Target, a thioredoxin-like fold domain-containing protein from Bacteroidota: MIILTFLIIQCKQSREENNSISKNLSIKKNILEQQKKSIRGKKIKSLSDILEDSLKTSNKTIFLYNGFDCGTCIDVGYEISKKIDSLNKSKKVYIISTSANIGRDQLKNSYIDYVYNDEKDLIRKELKFIYTPVFLRLDIEGSIKNVFFPNYNRDFKAEENFILKCVSK

Starting design, a 66-residue minibinder: DDEDREELREFMRQALQMFNAMKADGATSAELLDFVELIEEILSNIDSEEVKRFYKYLEQKVEALQ

Co-folded model of the target and the binder:
């Protein structure tokens, strides 16, 4: 049987493939951790144009997504945003879509507040790319302090830790 | 596994989306090449034929602008 003879030859190749598979199984962790490191400390100058208020950068939490992203991940992002808003009304999350089709996801999630549109994708261009959906927590100087990626594969402890950072003073 | 592979493809899809947006906004071939190099750095630890084909595709797109 071809599978059996393949196993012997694949012992050496299997070790290389297992290492590659192990690397690939951690792809999301490595990619997203590199993304966090690459943007931490940066300011988002385009926010003043998108939010139509140059004073709205300090101590803000941004939820940024594209309408073509993982739909369940978008829904998790809206759920987390609502939770942050309910826990501290002065620390409202600013939800920004990089796509023209804002209303679909807003209606699906019963989100009654305003969703901003970055239709020219200025935020991701300024950051030189960031995976979406993503939360960006800004410090008092408007610099990116924390980065969190909502995912359909929920890590509720990590979500709660991020929420606590967003609502704390 | 299949979930990790789909997320890698989603990352590459988003990177291509950004590349195309930069090109539509009039980015120079030098600016587009800088972007491609950034994506290559991010994916540098991934030994995948899909990633290698993705690099070649992006590089060919930059060359076509010259």
């Amino acid at each position: 049987m071809i599978i059996l003879t393949f196993l012997i030859i694949q012992c050496k190749q299997s070790r290389e493939e297992n290492n590659s598979i192990s690397k690939n199984l951690s792809i999301k962790k490595n990619i997203l951790e590199q993304q966090k490191k690459s943007i931490r400390g940066k300011k988002i100058k385009s926010l003043s144009d998108i939010l139509e208020d140059s004073l709205k950068t300090s101590n803000k939490t941004i939820f940024l997504y594209n309408g073509f992203d993982c739909g369940t991940c978008i829904d998790v992002g809206y759920e987390i945003s609502k939770k942050i808003d309910s826990l501290n009304k002065s620390k409202k999350v600013y939800i920004i879509s990089t796509s023209a089709n804002i209303g679909r996801d807003q209606l699906k999630n019963s989100y009654i507040d305003y969703v901003y549109n970055d239709e020219k994708d200025l935020i991701r261009k300024e950051l030189k790319f960031i995976y979406t959906p993503v939360f960006l927590r800004l410090d008092i100087e408007g610099s990116i302090k924390n980065v969190f990626f909502p995912n359909y594969n929920r890590d509720f402890k990590a979500e709660e830790n991020f929420i606590l950072k967003c609502v704390s003073k | 596994d299949d979930e990790d592979r789909e997320e890698l493809r989603e990352f590459m899809r988003q990177a291509l989306q950004m590349f195309n947006a930069m090109k539509a906004d009039g980015a120079t071939s030098a600016e587009l090449l800088d972007f491609v190099e950034l994506i290559e750095e991010i994916l540098s630890n991934i030994d995948s034929e899909e990633v290698k084909r993705f690099y070649k595709y992006l590089e060919q797109k930059v060359e076509a602008l010259q």

The site combined a helical stretch of the target around Ile27, Lys28 and Ile31, the aromatics Phe129 and Tyr131, and charged residues including Asp69, Arg124 and Lys125. The binder faced it mainly with its first two helices. All structures and effects were computed, not determined by experiment. Each mutant was compared with the parent sequence, the best design up to that point, and all changes were made in the binder.

The Gln14→Ala mutant showed poorer predicted binding. In helix 1, Gln14 had hydrogen-bonded to target Asp69 and Thr132 and lain against Phe129 and Tyr131. The mutant could not be placed confidently, but a methyl group presumably replaced neither the amide's bonds nor its reach.

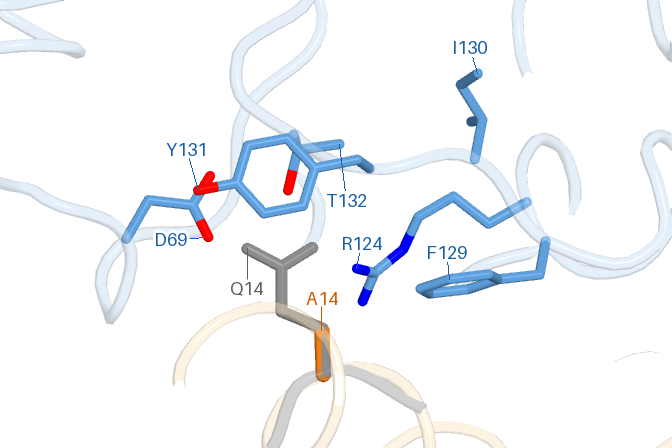
Gln14→Ala near target Asp69, Phe129, Tyr131 and Thr132, with the old side chain gray, the new one orange and target residues blue. Each close-up shows one of several predicted models, with close polar atoms joined by dashes; the discussion ignores those that don't recur across predictions.

With Arg13→Val, the binder was expected to bind less tightly. Arg13 had donated a hydrogen bond to the backbone of target Phe68. No reliable complex emerged; valine's inability to make that bond and its weak helix preference were both possible causes.

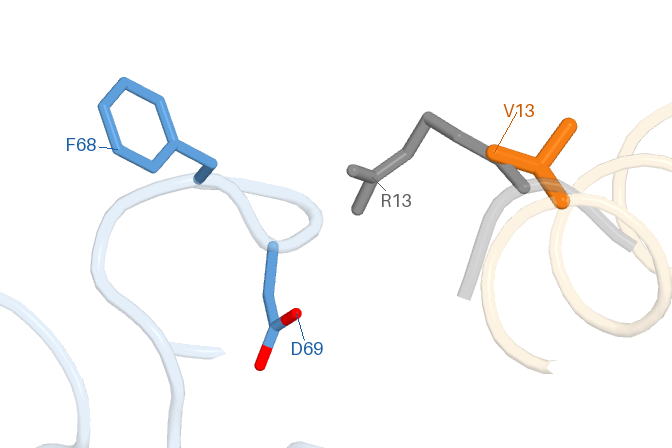
Arg13→Val beside target Phe68 and Asp69.

Met18→Glu brought a large predicted loss in complex formation. Met18, in helix 1, had rested on target Arg124, Lys125 and Phe129. The new pose was uncertain, but despite the positive charges, this patch probably favored a nonpolar group against the ring and the side-chain stems.

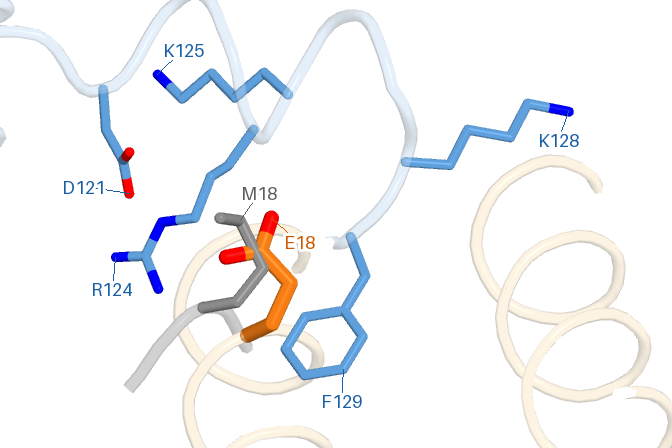
Met18→Glu among target Arg124, Lys125 and Phe129.

With Gln17→Ala, the binder likely ranked below the parent sequence, and its position on the target became unclear. Removing Gln17's hydrogen bond to target Arg124 may have mattered in this background, though that did not make the bond indispensable.

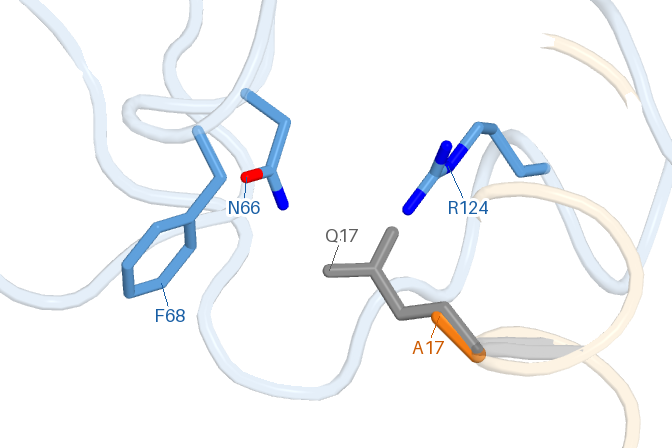
Gln17→Ala near target Asn66, Phe68 and Arg124.

Following Leu43→Gln, predicted binding was reduced. Leu43, in helix 2, had packed against target Ile31. There was no dependable model of the mutant complex, but an amide was probably a poor partner for that hydrocarbon surface.

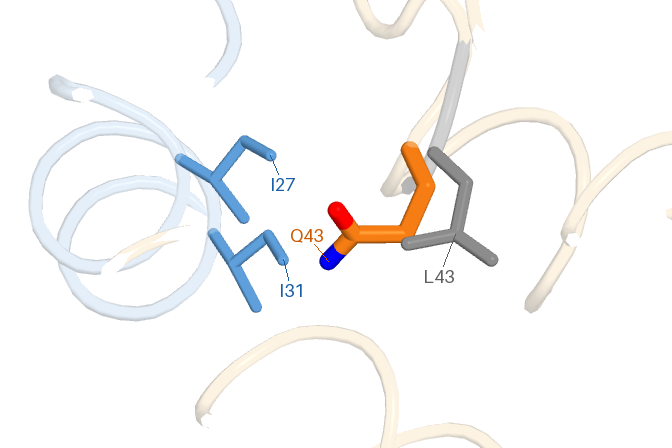
Leu43→Gln opposite target Ile27 and Ile31.

The Asp25→Lys mutant showed weaker computed binding and no well-defined pose. Asp25, in helix 1, had formed a salt bridge with target Lys125, so reversing the charge plausibly turned attraction into repulsion.

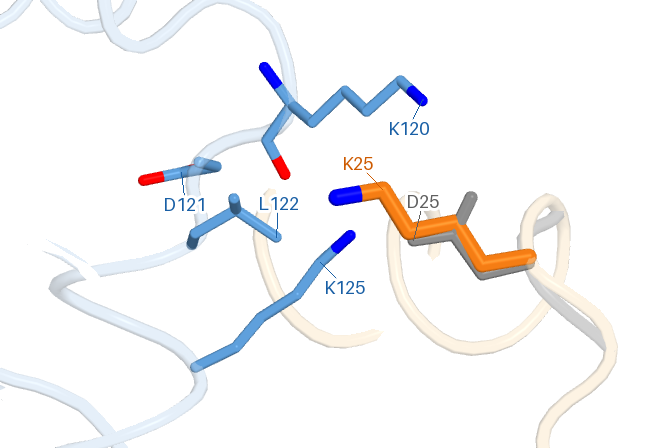
Asp25→Lys near target Asp121 and Lys125.

With Phe11→Trp, the binder was expected to bind far less tightly. Phe11 had sat among target Ile31, Gln35, Phe129 and Tyr131. The mutant's placement was unresolved, but the fused rings may have been too wide for a space that suited a single ring.

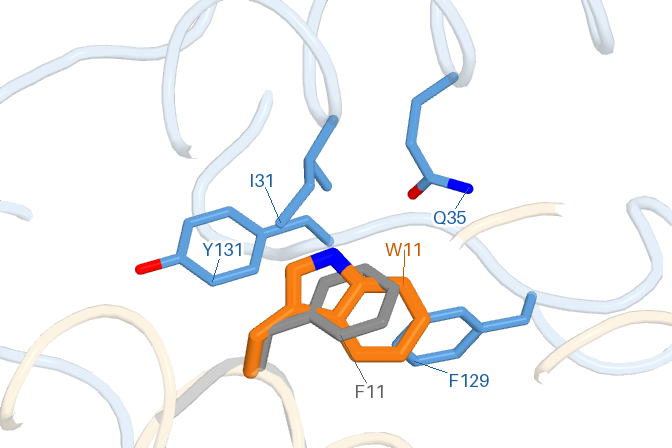
Phe11→Trp among target Ile31, Gln35, Phe129 and Tyr131.

Ala21→Arg gave a predicted gain in complex formation. Ala21, in helix 1, had only grazed target Lys125. Arginine reached a salt bridge with target Asp121 and hydrogen bonds to the backbone of Thr98 and Glu119, which apparently outweighed the like charge of nearby Arg124. This mutant became the parent sequence.

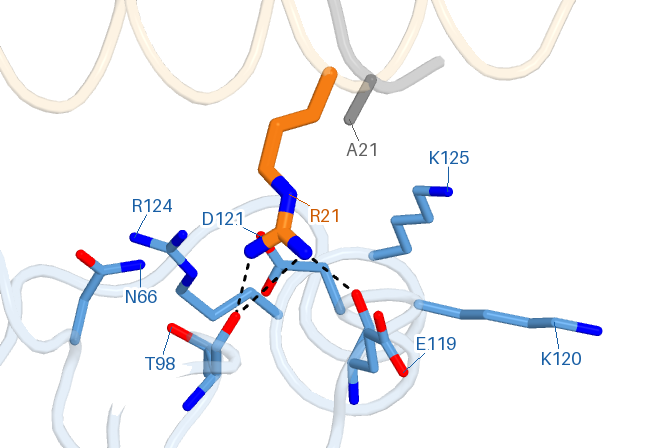
Ala21→Arg near target Thr98, Glu119, Asp121 and Arg124.

With Arg5→Lys/Glu10→Asp/Ile42→Val, the binder likely ranked below its parent. Neither residue at position 5 held a steady contact, and Val42 met target Ile31 as isoleucine had. Asp10 hydrogen-bonded to target Tyr131, where Glu10 had packed. Elsewhere, binder Glu3 and Gln14 gained hydrogen bonds, while Gln17 lost those to target Asn66 and Arg124, and Arg21 its bond to Thr98. No single change could be blamed.

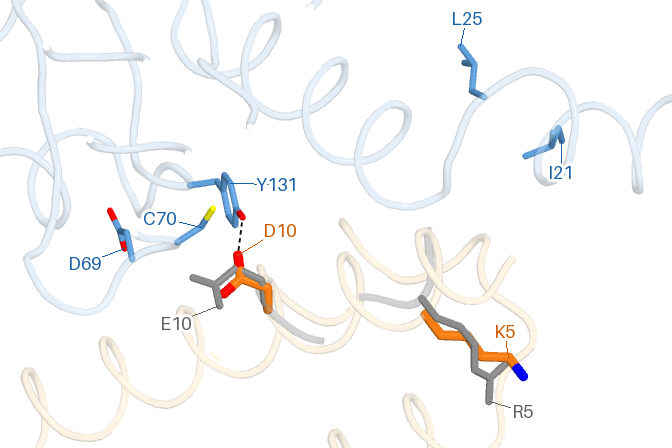
Glu10→Asp and Arg5→Lys, with target Leu25, Asp69 and Tyr131.

Following Ser44→Lys, predicted binding was essentially unaltered, and the parent was retained. This loop position had no lasting contact with the target as either residue, which fitted the lack of effect.

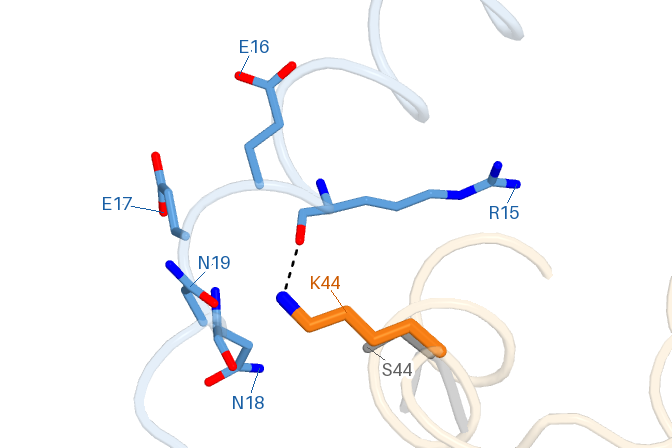
Ser44→Lys with target residues Arg15 to Asn19.

The Arg5→Ile mutant showed much poorer predicted binding and could not be positioned reliably. Arg5, in helix 1, had made no stable contact with the target, so the contacts did not explain the drop.

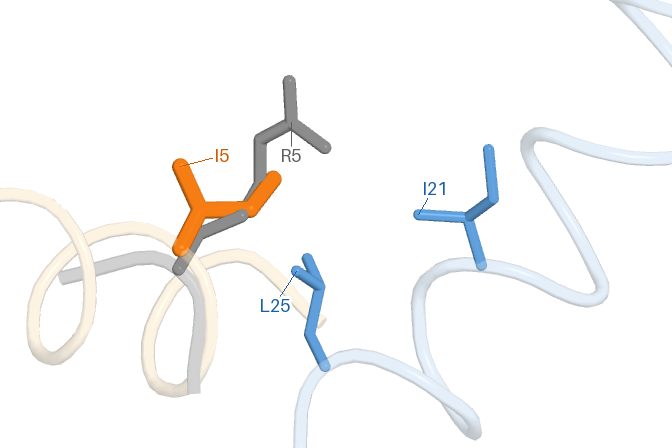
Arg5→Ile with target Ile21 and Leu25.

With Leu8→Met, the binder was expected to bind about as tightly. Leu8 had no persistent contact in this parent, and methionine merely brushed target Ile31, while binder Glu7 lost its salt bridge to target Lys28. The exchange of similar nonpolar residues seemed tolerated but was not kept.

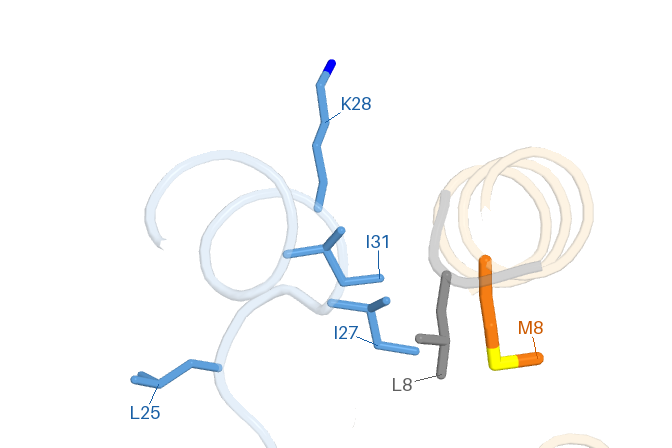
Leu8→Met near target Ile27, Lys28 and Ile31.

Glu10→Ile caused a large predicted loss in complex formation, leaving no trustworthy pose. Glu10 had lain against target Tyr131, close to the like charge of Asp69. Removing that apparent repulsion did not help; perhaps a branched, nonpolar residue fitted this polar spot in helix 1 poorly.

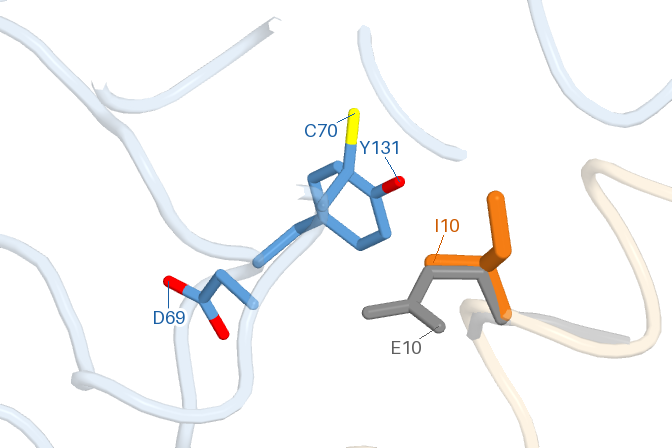
Glu10→Ile near target Asp69, Cys70 and Tyr131.

With Glu7→Tyr/Phe11→Tyr/Gln17→Thr, the binder likely ranked above the parent sequence. Glu7 had made a salt bridge to target Lys28 and a hydrogen bond to Asn151. Tyr7 instead spread across target Lys28, Ile31, Leu32 and Tyr131 and hydrogen-bonded to Gln35. Tyr11 kept phenylalanine's packing and added Gln35, whereas Thr17 gave up glutamine's bonds to target Asn66 and Arg124.

Elsewhere, binder Asp4 gained bonds to the target backbone at Ile27 and Lys28, and Met18 reached Asp121, while binder Arg13 lost its links to Phe68 and Asp69, and Arg21 its bond to Thr98. Broader aromatic packing may have offset the polar losses, but the changes were not separated. All three were carried forward.

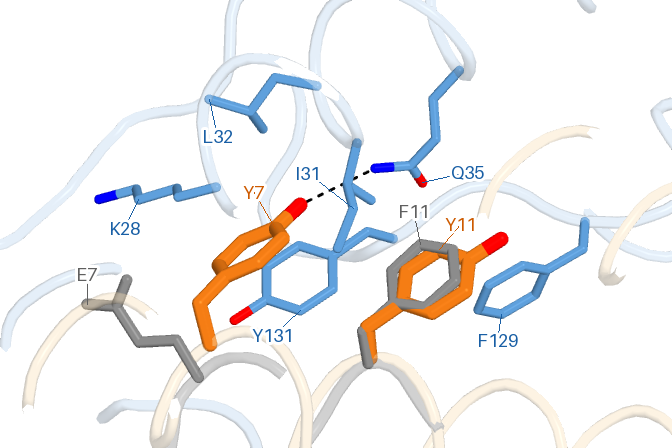
Glu7→Tyr and Phe11→Tyr against target Lys28, Ile31, Leu32, Gln35, Phe129 and Tyr131.

Following Glu3→Val, predicted binding was reduced. Glu3, early in helix 1, had formed a salt bridge with target Lys28 and a hydrogen bond to Asn153. Valine only skimmed target Tyr152 and Asn153, and binder Asp4 lost its bond to the Lys28 backbone, suggesting that the acid had helped anchor this end of the helix.

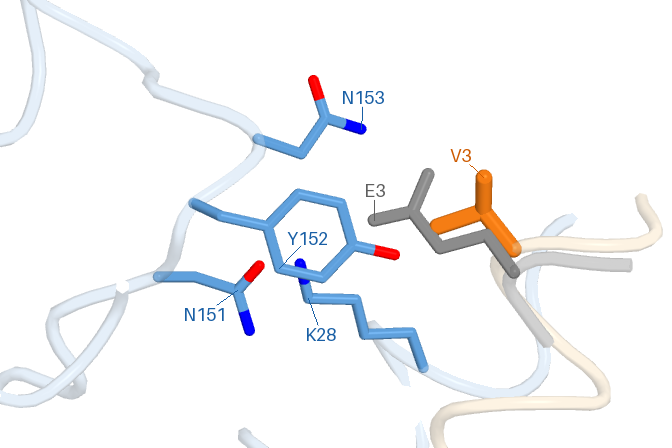
Glu3→Val near target Lys28, Tyr152 and Asn153.

The Leu38→Asn mutant showed better predicted binding and became the parent sequence. Leu38, in helix 2, had simply leaned on target Lys128. Asparagine kept that contact and added a hydrogen bond to the Lys128 backbone, while binder Asp34 gained a salt bridge to its side chain. A small amide evidently suited this polar edge better.

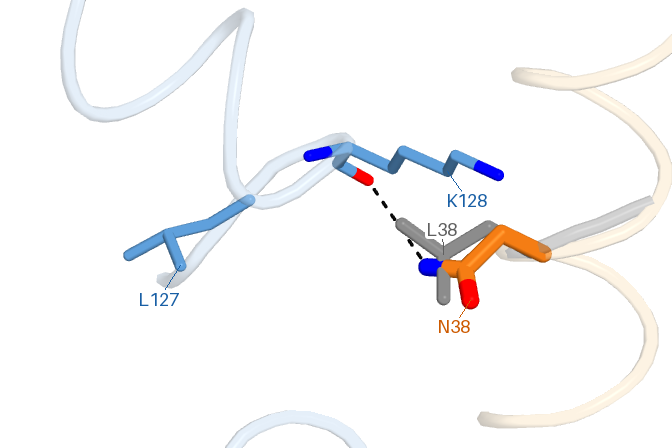
Leu38→Asn beside target Leu127 and Lys128.

With Tyr7→Asp, the binder was expected to bind far less tightly. Of tyrosine's contacts with target Lys28, Ile31, Leu32, Gln35 and Tyr131, aspartate kept only Lys28. Binder Glu3 also lost its hold on target Lys28 and Asn153, bonding to Tyr152 instead. This supported a role for the ring, although aspartate was also shorter than the original glutamate.

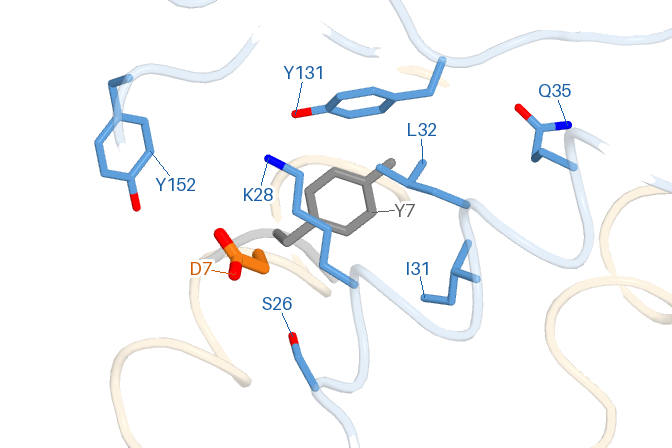
Tyr7→Asp near target Lys28, Ile31, Leu32, Gln35 and Tyr131.

The best design carried Glu7→Tyr/Phe11→Tyr/Gln17→Thr/Ala21→Arg/Leu38→Asn. It was predicted to bind far better than the starting design, with a confidently modelled interface.

Final sequence: DDEDREYLREYMRQALTMFNRMKADGATSAELLDFVENIEEILSNIDSEEVKRFYKYLEQKVEALQ

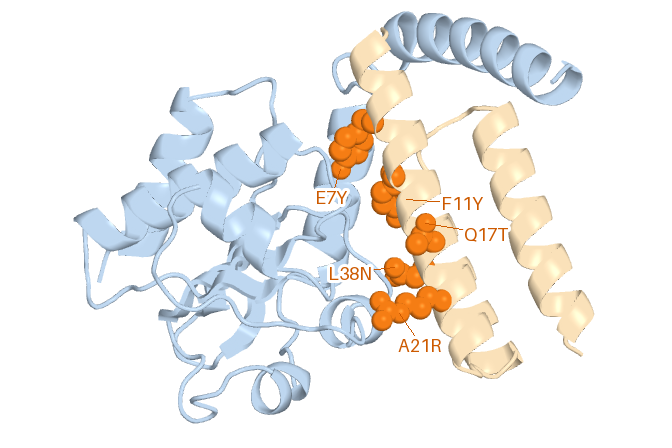
The final complex, with the target pale blue, the binder pale orange and the side chains that differ from the start as orange spheres.

Overall, the predictions favored a packed center on target Ile31, Phe129 and Tyr131. The binder supplied it with single aromatic rings at positions 7 and 11, nonpolar Met18 and Leu43, and Gln14, whose amide reached the backbone of target Thr132. Around this center they favored matched polar groups: an acid at binder position 3 for target Lys28, arginine at 21 for Asp121, and asparagine at 38 together with Asp34 for Lys128. Binder positions 8 and 44 tolerated the changes tried, and the contacts of 17 could be spared alongside the two tyrosines.

The predictions disfavored tryptophan at binder position 11, a short acid at 7, alanine at 14, polar replacements at 18 and 43, and lysine at 25. They also disfavored valine or isoleucine at 3, 5, 10 and 13 in helix 1, even where the original residue had no steady contact or faced a like charge.